A minibinder for an actinomycete FAD-binding protein

The target is an FAD-binding FR-type domain-containing protein from Actinomycetota.

Target sequence: MGFEAQVKKNKNTIYVPDIARITRIEYLSPTEKVFKIVFDDEEKRNSFSFKPGQFVELTLFGLGEAPFSIVSNPTNKDFFKLCIRNAGNISNALHRMVEGTKIGIRGPFGNGYFPYQKMKNHNVLLIAGGLGIAPLMSLIRYILHYREDYKEIMVVYGAVDPGSILFKNEIQYWSNRGDISLCLSVDNPDNKWTGEIGVCTKLIPRVDFPPEDTYVVVCGPPVMYKYVIYELEKKKFKPENIYLSLERRMECGVGKCNHCHIGDKLVCVDGPVFNLWEIRNLKEAL

Starting binder sequence: MFERFVEQMELATNYFIDELRDIQDKPSLSKEEKIEKMEKALEDYKEWVEKIVKNYLEALRKA

This is the structural model for those sequences.
Amino acid sequence: MGFEAQVKKNKNTIYVPDIARITRIEYLSPTEKVFKIVFDDEEKRNSFSFKPGQFVELTLFGLGEAPFSIVSNPTNKDFFKLCIRNAGNISNALHRMVEGTKIGIRGPFGNGYFPYQKMKNHNVLLIAGGLGIAPLMSLIRYILHYREDYKEIMVVYGAVDPGSILFKNEIQYWSNRGDISLCLSVDNPDNKWTGEIGVCTKLIPRVDFPPEDTYVVVCGPPVMYKYVIYELEKKKFKPENIYLSLERRMECGVGKCNHCHIGDKLVCVDGPVFNLWEIRNLKEAL
Amino acid sequence: MFERFVEQMELATNYFIDELRDIQDKPSLSKEEKIEKMEKALEDYKEWVEKIVKNYLEALRKA
Repeated sequence: MGFEAQVKKNKNTIYVPDIARITRIEYLSPTEKVFKIVFDDEEKRNSFSFKPGQFVELTLFGLGEAPFSIVSNPTNKDFFKLCIRNAGNISNALHRMVEGTKIGIRGPFGNGYFPYQKMKNHNVLLIAGGLGIAPLMSLIRYILHYREDYKEIMVVYGAVDPGSILFKNEIQYWSNRGDISLCLSVDNPDNKWTGEIGVCTKLIPRVDFPPEDTYVVVCGPPVMYKYVIYELEKKKFKPENIYLSLERRMECGVGKCNHCHIGDKLVCVDGPVFNLWEIRNLKEAL
Repeated sequence: MFERFVEQMELATNYFIDELRDIQDKPSLSKEEKIEKMEKALEDYKEWVEKIVKNYLEALRKA
């Protein structure tokens, strides 16, 4: 068991998927669903471990595979969850699948992940645009599981409109807890909207966290990053404490296709989460 | 005012149901552990619902 399991991990995990099943599908919006995934093999269920910001390669047998960020709490060994927007061949096919569907999973992948341990005993600012809230959910769920290890926590989340806000049940739960703050904005309000209006970057100047004692994580559409970084630098947040998820560039997830490069770095291998200081001189990073 | 209250109640209840489903779906937990976690989820849900209703009633009194 030990030698054989270790050999399997070292040699076969990258290219040979483990069999898993979709055990539950949660509808978040017309375009986003959450898929609860359970490995068939008990030994794999017990040994599978990931960090917030990592991803898996999901195989639909006979069709292909695609990378998806893990959005569930890393402390849960029994299952993990993926939040998937129907935007491509694999994701569109997944949206047509039913509970019980057999799939393949390889991973976890991503040597760059959210710095959840470095953030301990510091303030945490999480900035999400659109679907970018999904990978941050893994980190938020971890932080709330160990809430007393962290100082102040604020989520700045921007969506296109009120109907596109994801994880509404859990966002309401944050409000109920009282130990995590949310600044939520929409670009296009409806008649009932009473919250902030506009792009979420306009909320950053209002953040009253001491810059030298605050870690910042950012995940959203590529166009968002330059504006968020500008506002963070104006507020004197340290680039060494700012982390960006660049997951939208991935295709293969294991460094074989080389489509996800940023200078001399590969998003799927060296990321998907990068420290801003580390990538500050790479023009194509942002 | 009433529609927002209904929405808050629905969101809290859906969160509670999702939490129960996740507990149920953990084969690593014994029956006793599942009961304990579901009991805690229920106590948290009760406390949350009391806040939602209390806030709504306070708003009605001020109207």

All structures and binding effects described here are computed predictions, not experimental observations.

The first candidate introduces D22Y into the starting binder, which serves as the template until an improved design replaces it. D22, in the binder's first helix, forms salt bridges with target K36 and K81 and rests against F79. Predicted affinity falls sharply. The model cannot place the variant reliably, probably because a bulky, neutral tyrosine cannot supply the charge that pairs with the lysines.

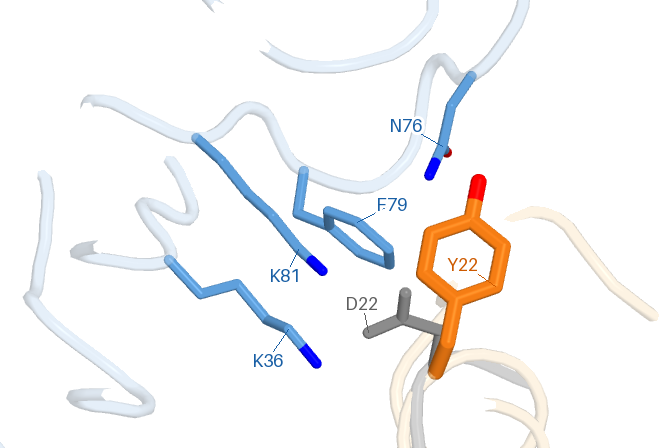
D22Y overlaid on the template's pose near target K36, N76, F79 and K81, with the old side chain gray, the new one orange and target residues blue. These views use one predicted model apiece and draw its polar contacts as dashes; only those that persist from model to model count as bonds in the text.

N14S shortens a first-helix residue that only grazes target N169. This candidate is predicted to bind much worse, and no dependable binding arrangement emerges. So slight an original contact does not explain the size of the loss.

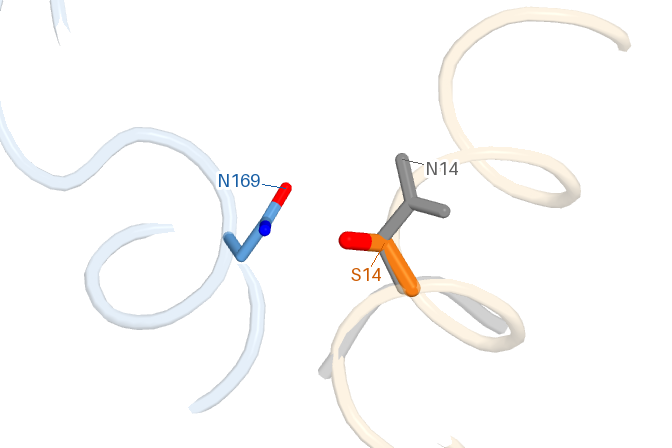
N14S overlaid on the template's pose beside target N169.

In the binder's second helix, K51 hydrogen bonds to target N176, including its backbone. With K51F, predicted binding is greatly reduced. The variant's position on the target is uncertain. A phenyl ring cannot donate hydrogen bonds, so the likely cost is the polar link to N176.

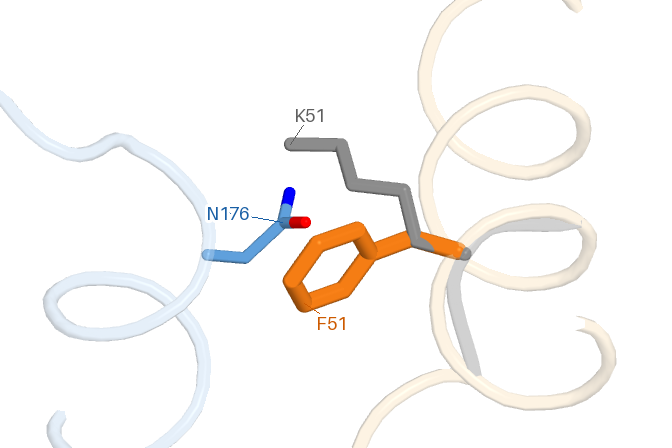
K51F overlaid on the template's pose beside target N176.

L11D puts an acid in place of a first-helix leucine that lies against target K168, N169 and Q172. The result is a far poorer predicted binder, with no well-defined complex. Aspartate is short and costly to remove from water, which may make it unsuitable for covering this stretch of target helix.

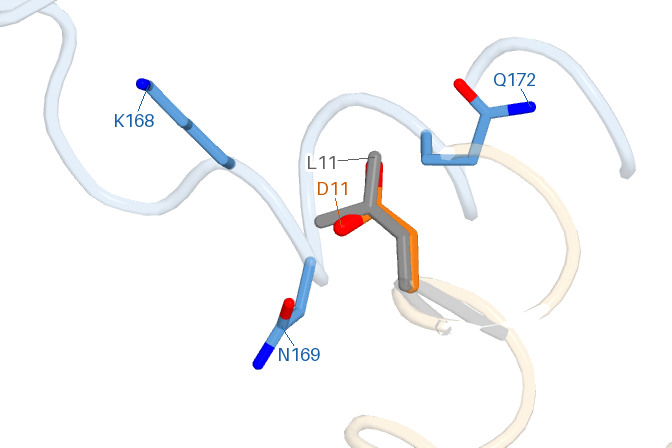
L11D overlaid on the template's pose near target K168, N169 and Q172.

N14T replaces the binder asparagine at the edge of target N169 with a branched side chain. Predicted affinity decreases steeply, and the model finds no convincing placement. Serine and threonine are both short and are modest helix formers, so reach or local helix geometry may matter, but the contacts leave the cause open.

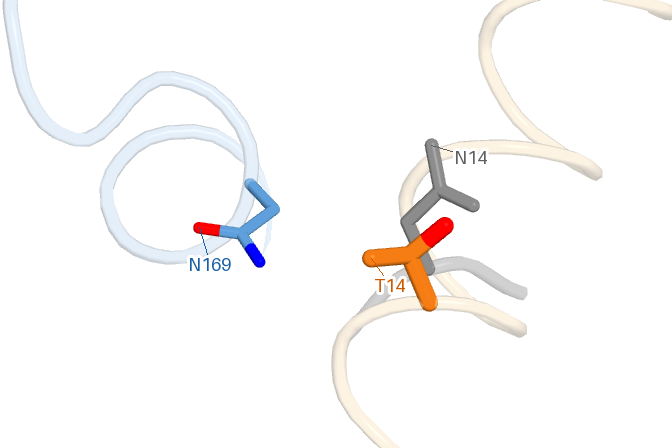
N14T beside target N169.

K26, in the loop following the binder's first helix, leans on target D78 and F79. The substitution K26M is predicted to bind better and becomes part of the template. Methionine keeps those contacts and also reaches N76. A flexible, uncharged chain seems to suit this target loop better than lysine, which formed no salt bridge despite lying beside D78.

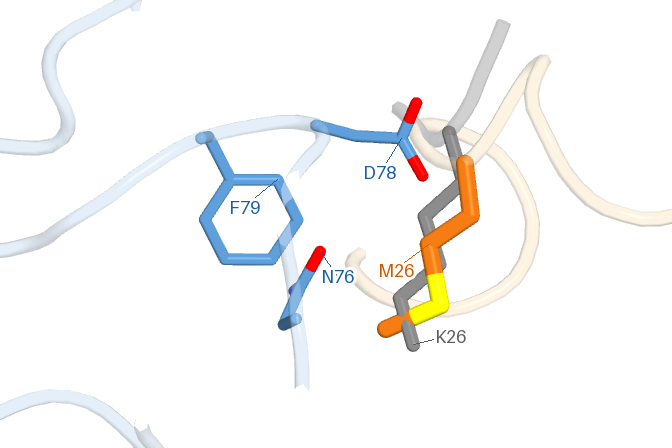
K26M with target N76, D78 and F79.

L11Q tests a neutral amide where the binder's leucine meets target K168, N169 and Q172. Predicted binding is essentially unchanged, and the template keeps leucine. Glutamine packs against N169 alone. The full set of leucine contacts thus appears dispensable, and the earlier loss with aspartate more likely reflects its charge or shortness than polarity as such.

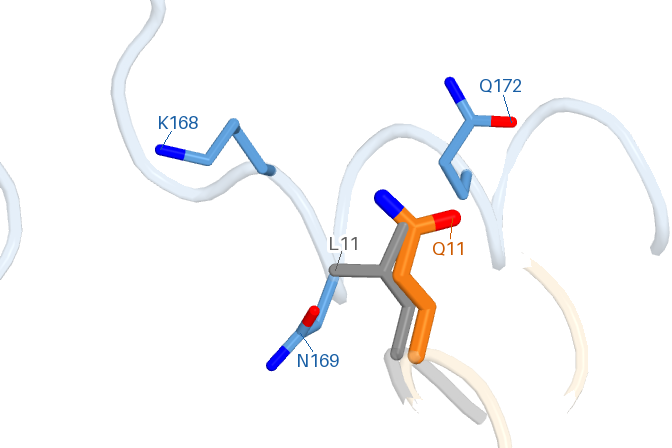
L11Q with target K168, N169 and Q172.

Y15 extends from the binder's first helix to lie against target N169, E170 and Y173. Y15M makes predicted affinity fall a long way, leaving the binding mode unresolved. Methionine is hydrophobic but lacks the broad, rigid face that a ring can present to these helical residues.

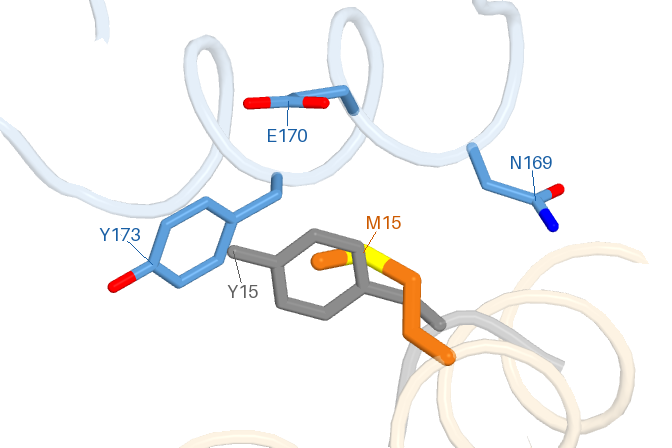
Y15M with target N169, E170 and Y173.

R21Q removes a positive charge from the first helix, where R21 touches the similarly charged target R24. Predicted affinity holds about level, so the substitution is not carried forward. Glutamine still rests on R24 without the like-charge pairing, suggesting that the repulsion costs little.

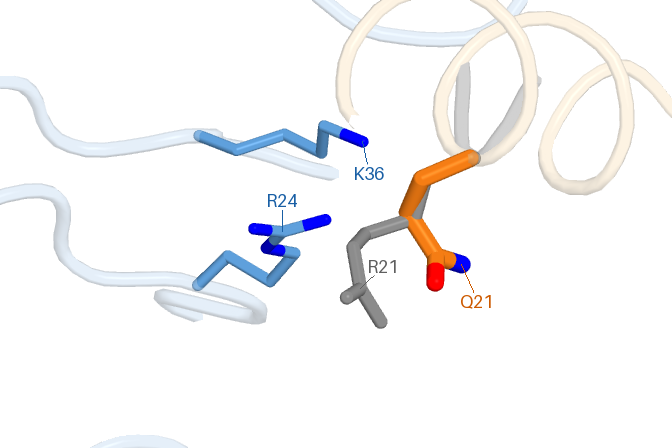
R21Q near target R24 and K36.

Y15V places a small, branched residue where the binder's tyrosine covers target N169, E170 and Y173. The candidate is a much poorer predicted binder and cannot be positioned with confidence. Valine probably spans too little of this surface, and like methionine it has no aromatic ring.

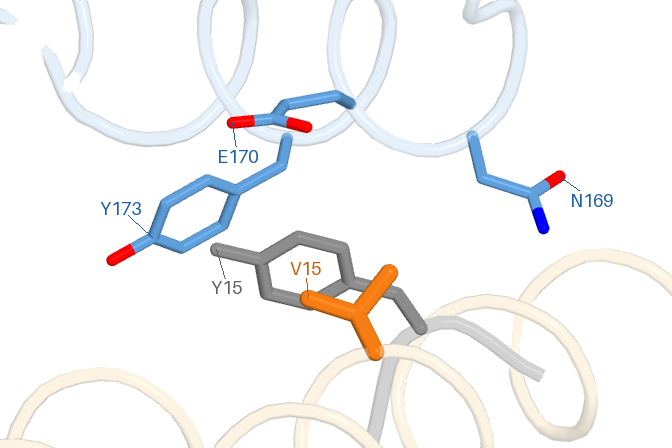
Y15V with target N169, E170 and Y173.

R21H brings an imidazole to the binder position that sets arginine against target R24. Predicted binding stays much the same, and R21 remains in the template. Histidine packs against R24 and hydrogen bonds to it, while binder D18 gains a hydrogen bond to target N169. These bonds may merely replace bonds to water, giving no clear net benefit.

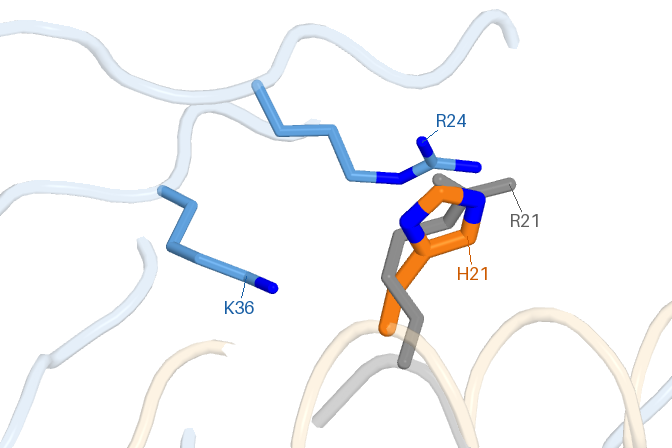
R21H near target R24 and K36.

D22P replaces the binder aspartate that bridges target K36 and K81 and touches F79. Predicted affinity drops heavily, and the model offers no trustworthy complex. Proline may distort the first helix, but it also shares with tyrosine the absence of negative charge, the simplest explanation for both results.

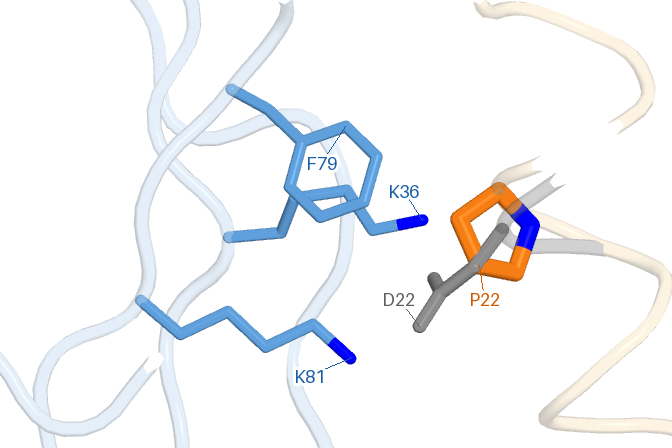
D22P overlaid on the template's pose near target K36, F79 and K81.

M26L exchanges one hydrophobic residue for another in the binder loop, where methionine contacts target N76, D78 and F79. This candidate is predicted to bind far worse. Leucine retains D78 and F79 but misses N76, and neighboring binder D25 loses its packing against F79. Lysine also missed N76, so leucine's branched shape may add a further cost by disturbing the local fit.

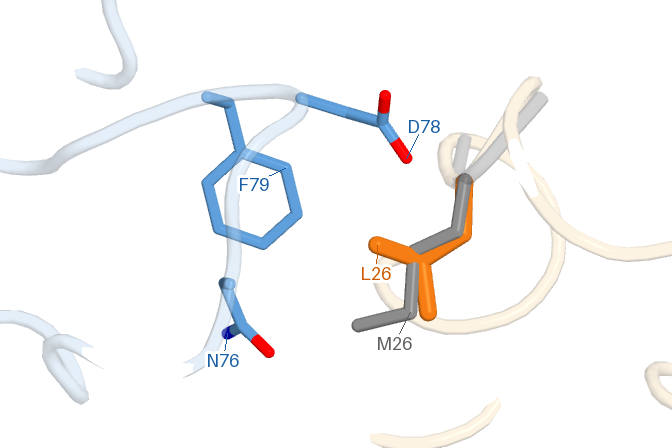
M26L with target N76, D78 and F79.

Near the start of the first helix, binder R4 makes only glancing contact with target T194. R4I leaves predicted affinity about where it was and is not adopted. Isoleucine has no persistent contact with the target, consistent with a peripheral position that contributes little.

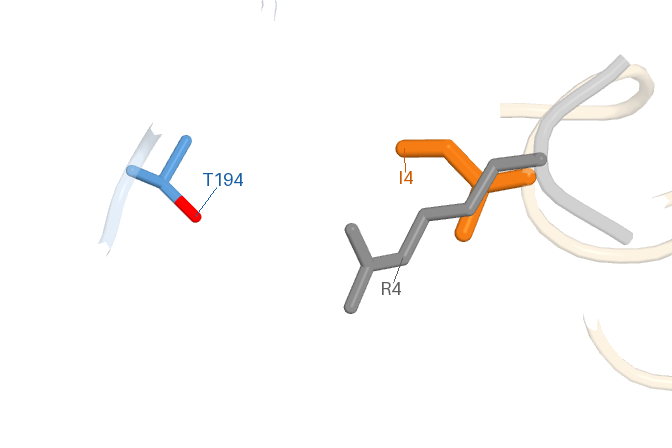
R4I near target T194.

P27S alters the binder loop where proline sits against target D78. Predicted affinity rises, and S27 joins M26 in the template. The new residue hydrogen bonds to D78, with backbone participation, while M26 gives up its packing on D78 and F79. Serine offers a hydroxyl and a backbone NH, both absent from proline, and these donors plausibly suit the acidic residue well enough to outweigh the lost packing.

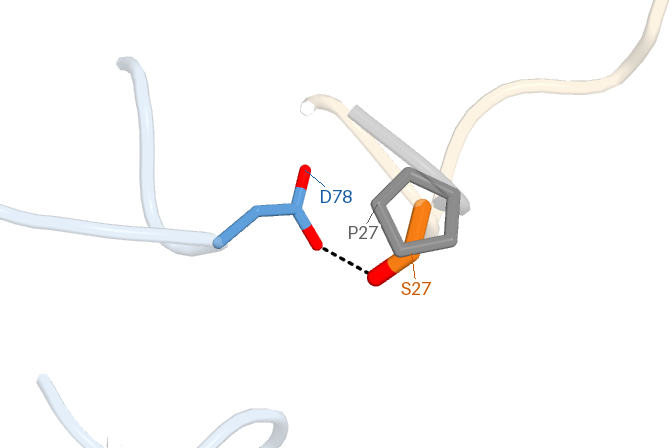
P27S beside target D78.

Y15F removes just the hydroxyl from the binder ring lying against target N169, E170 and Y173. Predicted binding is effectively unchanged, so tyrosine stays. Phenylalanine keeps the same partners. Set beside the methionine and valine results, this points to the aromatic ring as the important feature.

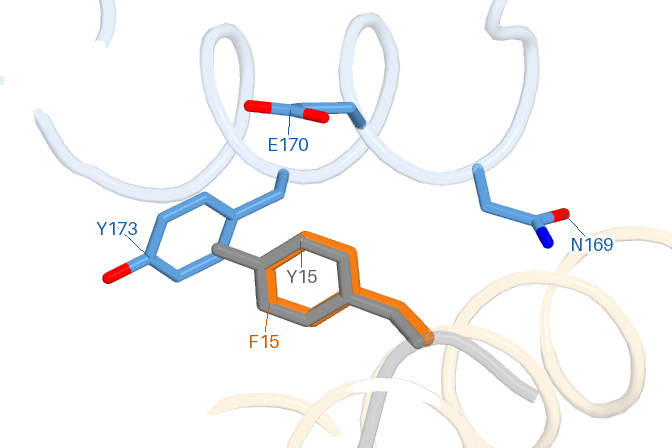
Y15F with target N169, E170 and Y173.

W48, in the binder's second helix, presses against target Q172, Y173 and N176. With W48Q, predicted affinity increases, and the substitution enters the template. Glutamine hydrogen bonds to Q172 and N176 while still packing on Y173 and N176. Elsewhere, binder Q8 gains packing and a backbone hydrogen bond with target Q172, and binder D18 bonds to N169. An amide probably complements this amide-rich patch better than an indole, and its smaller size may let the first helix settle closer.

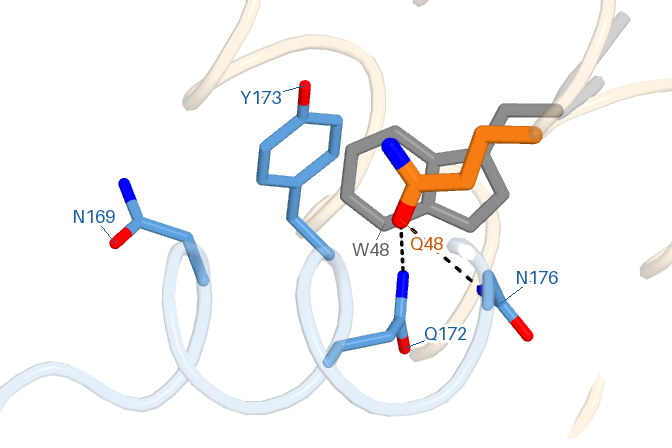
W48Q with target N169, Q172, Y173 and N176.

The best design overall combines K26M, P27S and W48Q. It is predicted to bind much better than the starting binder, with a confidently modelled interface.

Final binder sequence: MFERFVEQMELATNYFIDELRDIQDMSSLSKEEKIEKMEKALEDYKEQVEKIVKNYLEALRKA

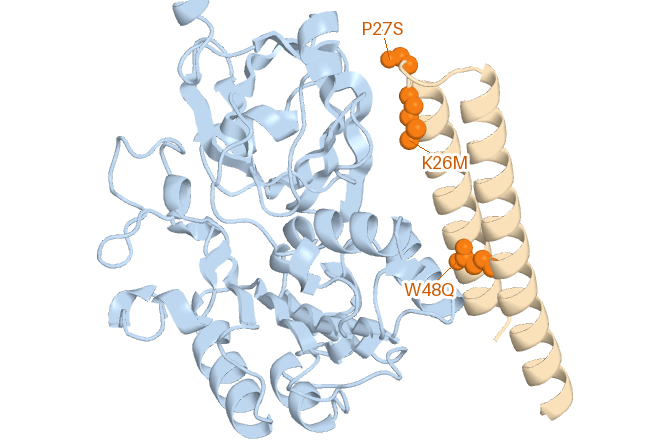
The final complex, with the target pale blue, the binder pale orange and the side chains that differ from the start shown as orange spheres.

Along the target helix from K168 to N176, the predictions favor an aromatic ring at binder position 15, either tyrosine or phenylalanine, surrounded largely by polar partners. These include glutamine at 48 for target Q172 and N176, and lysine at 51 for N176. Position 11 accepts leucine or glutamine, and asparagine is preferred at 14 for reasons the contacts do not reveal. Binder Q8, D18 and D44 also form hydrogen bonds to this helix in the final model, though none is tested by substitution.

At the target's K36 and K81, the predictions favor keeping aspartate at binder position 22, with the untested D25 also pairing with K36. Beside the target loop, they favor methionine at 26 against N76 and serine at 27, which joins binder S28 in hydrogen bonding to D78. Positions 4 and 21 tolerate the replacements tried without a clear gain.

The changes predicted to weaken binding, and so best avoided, are tyrosine or proline at 22, methionine or valine at 15, aspartate at 11, serine or threonine at 14, leucine at 26 and phenylalanine at 51.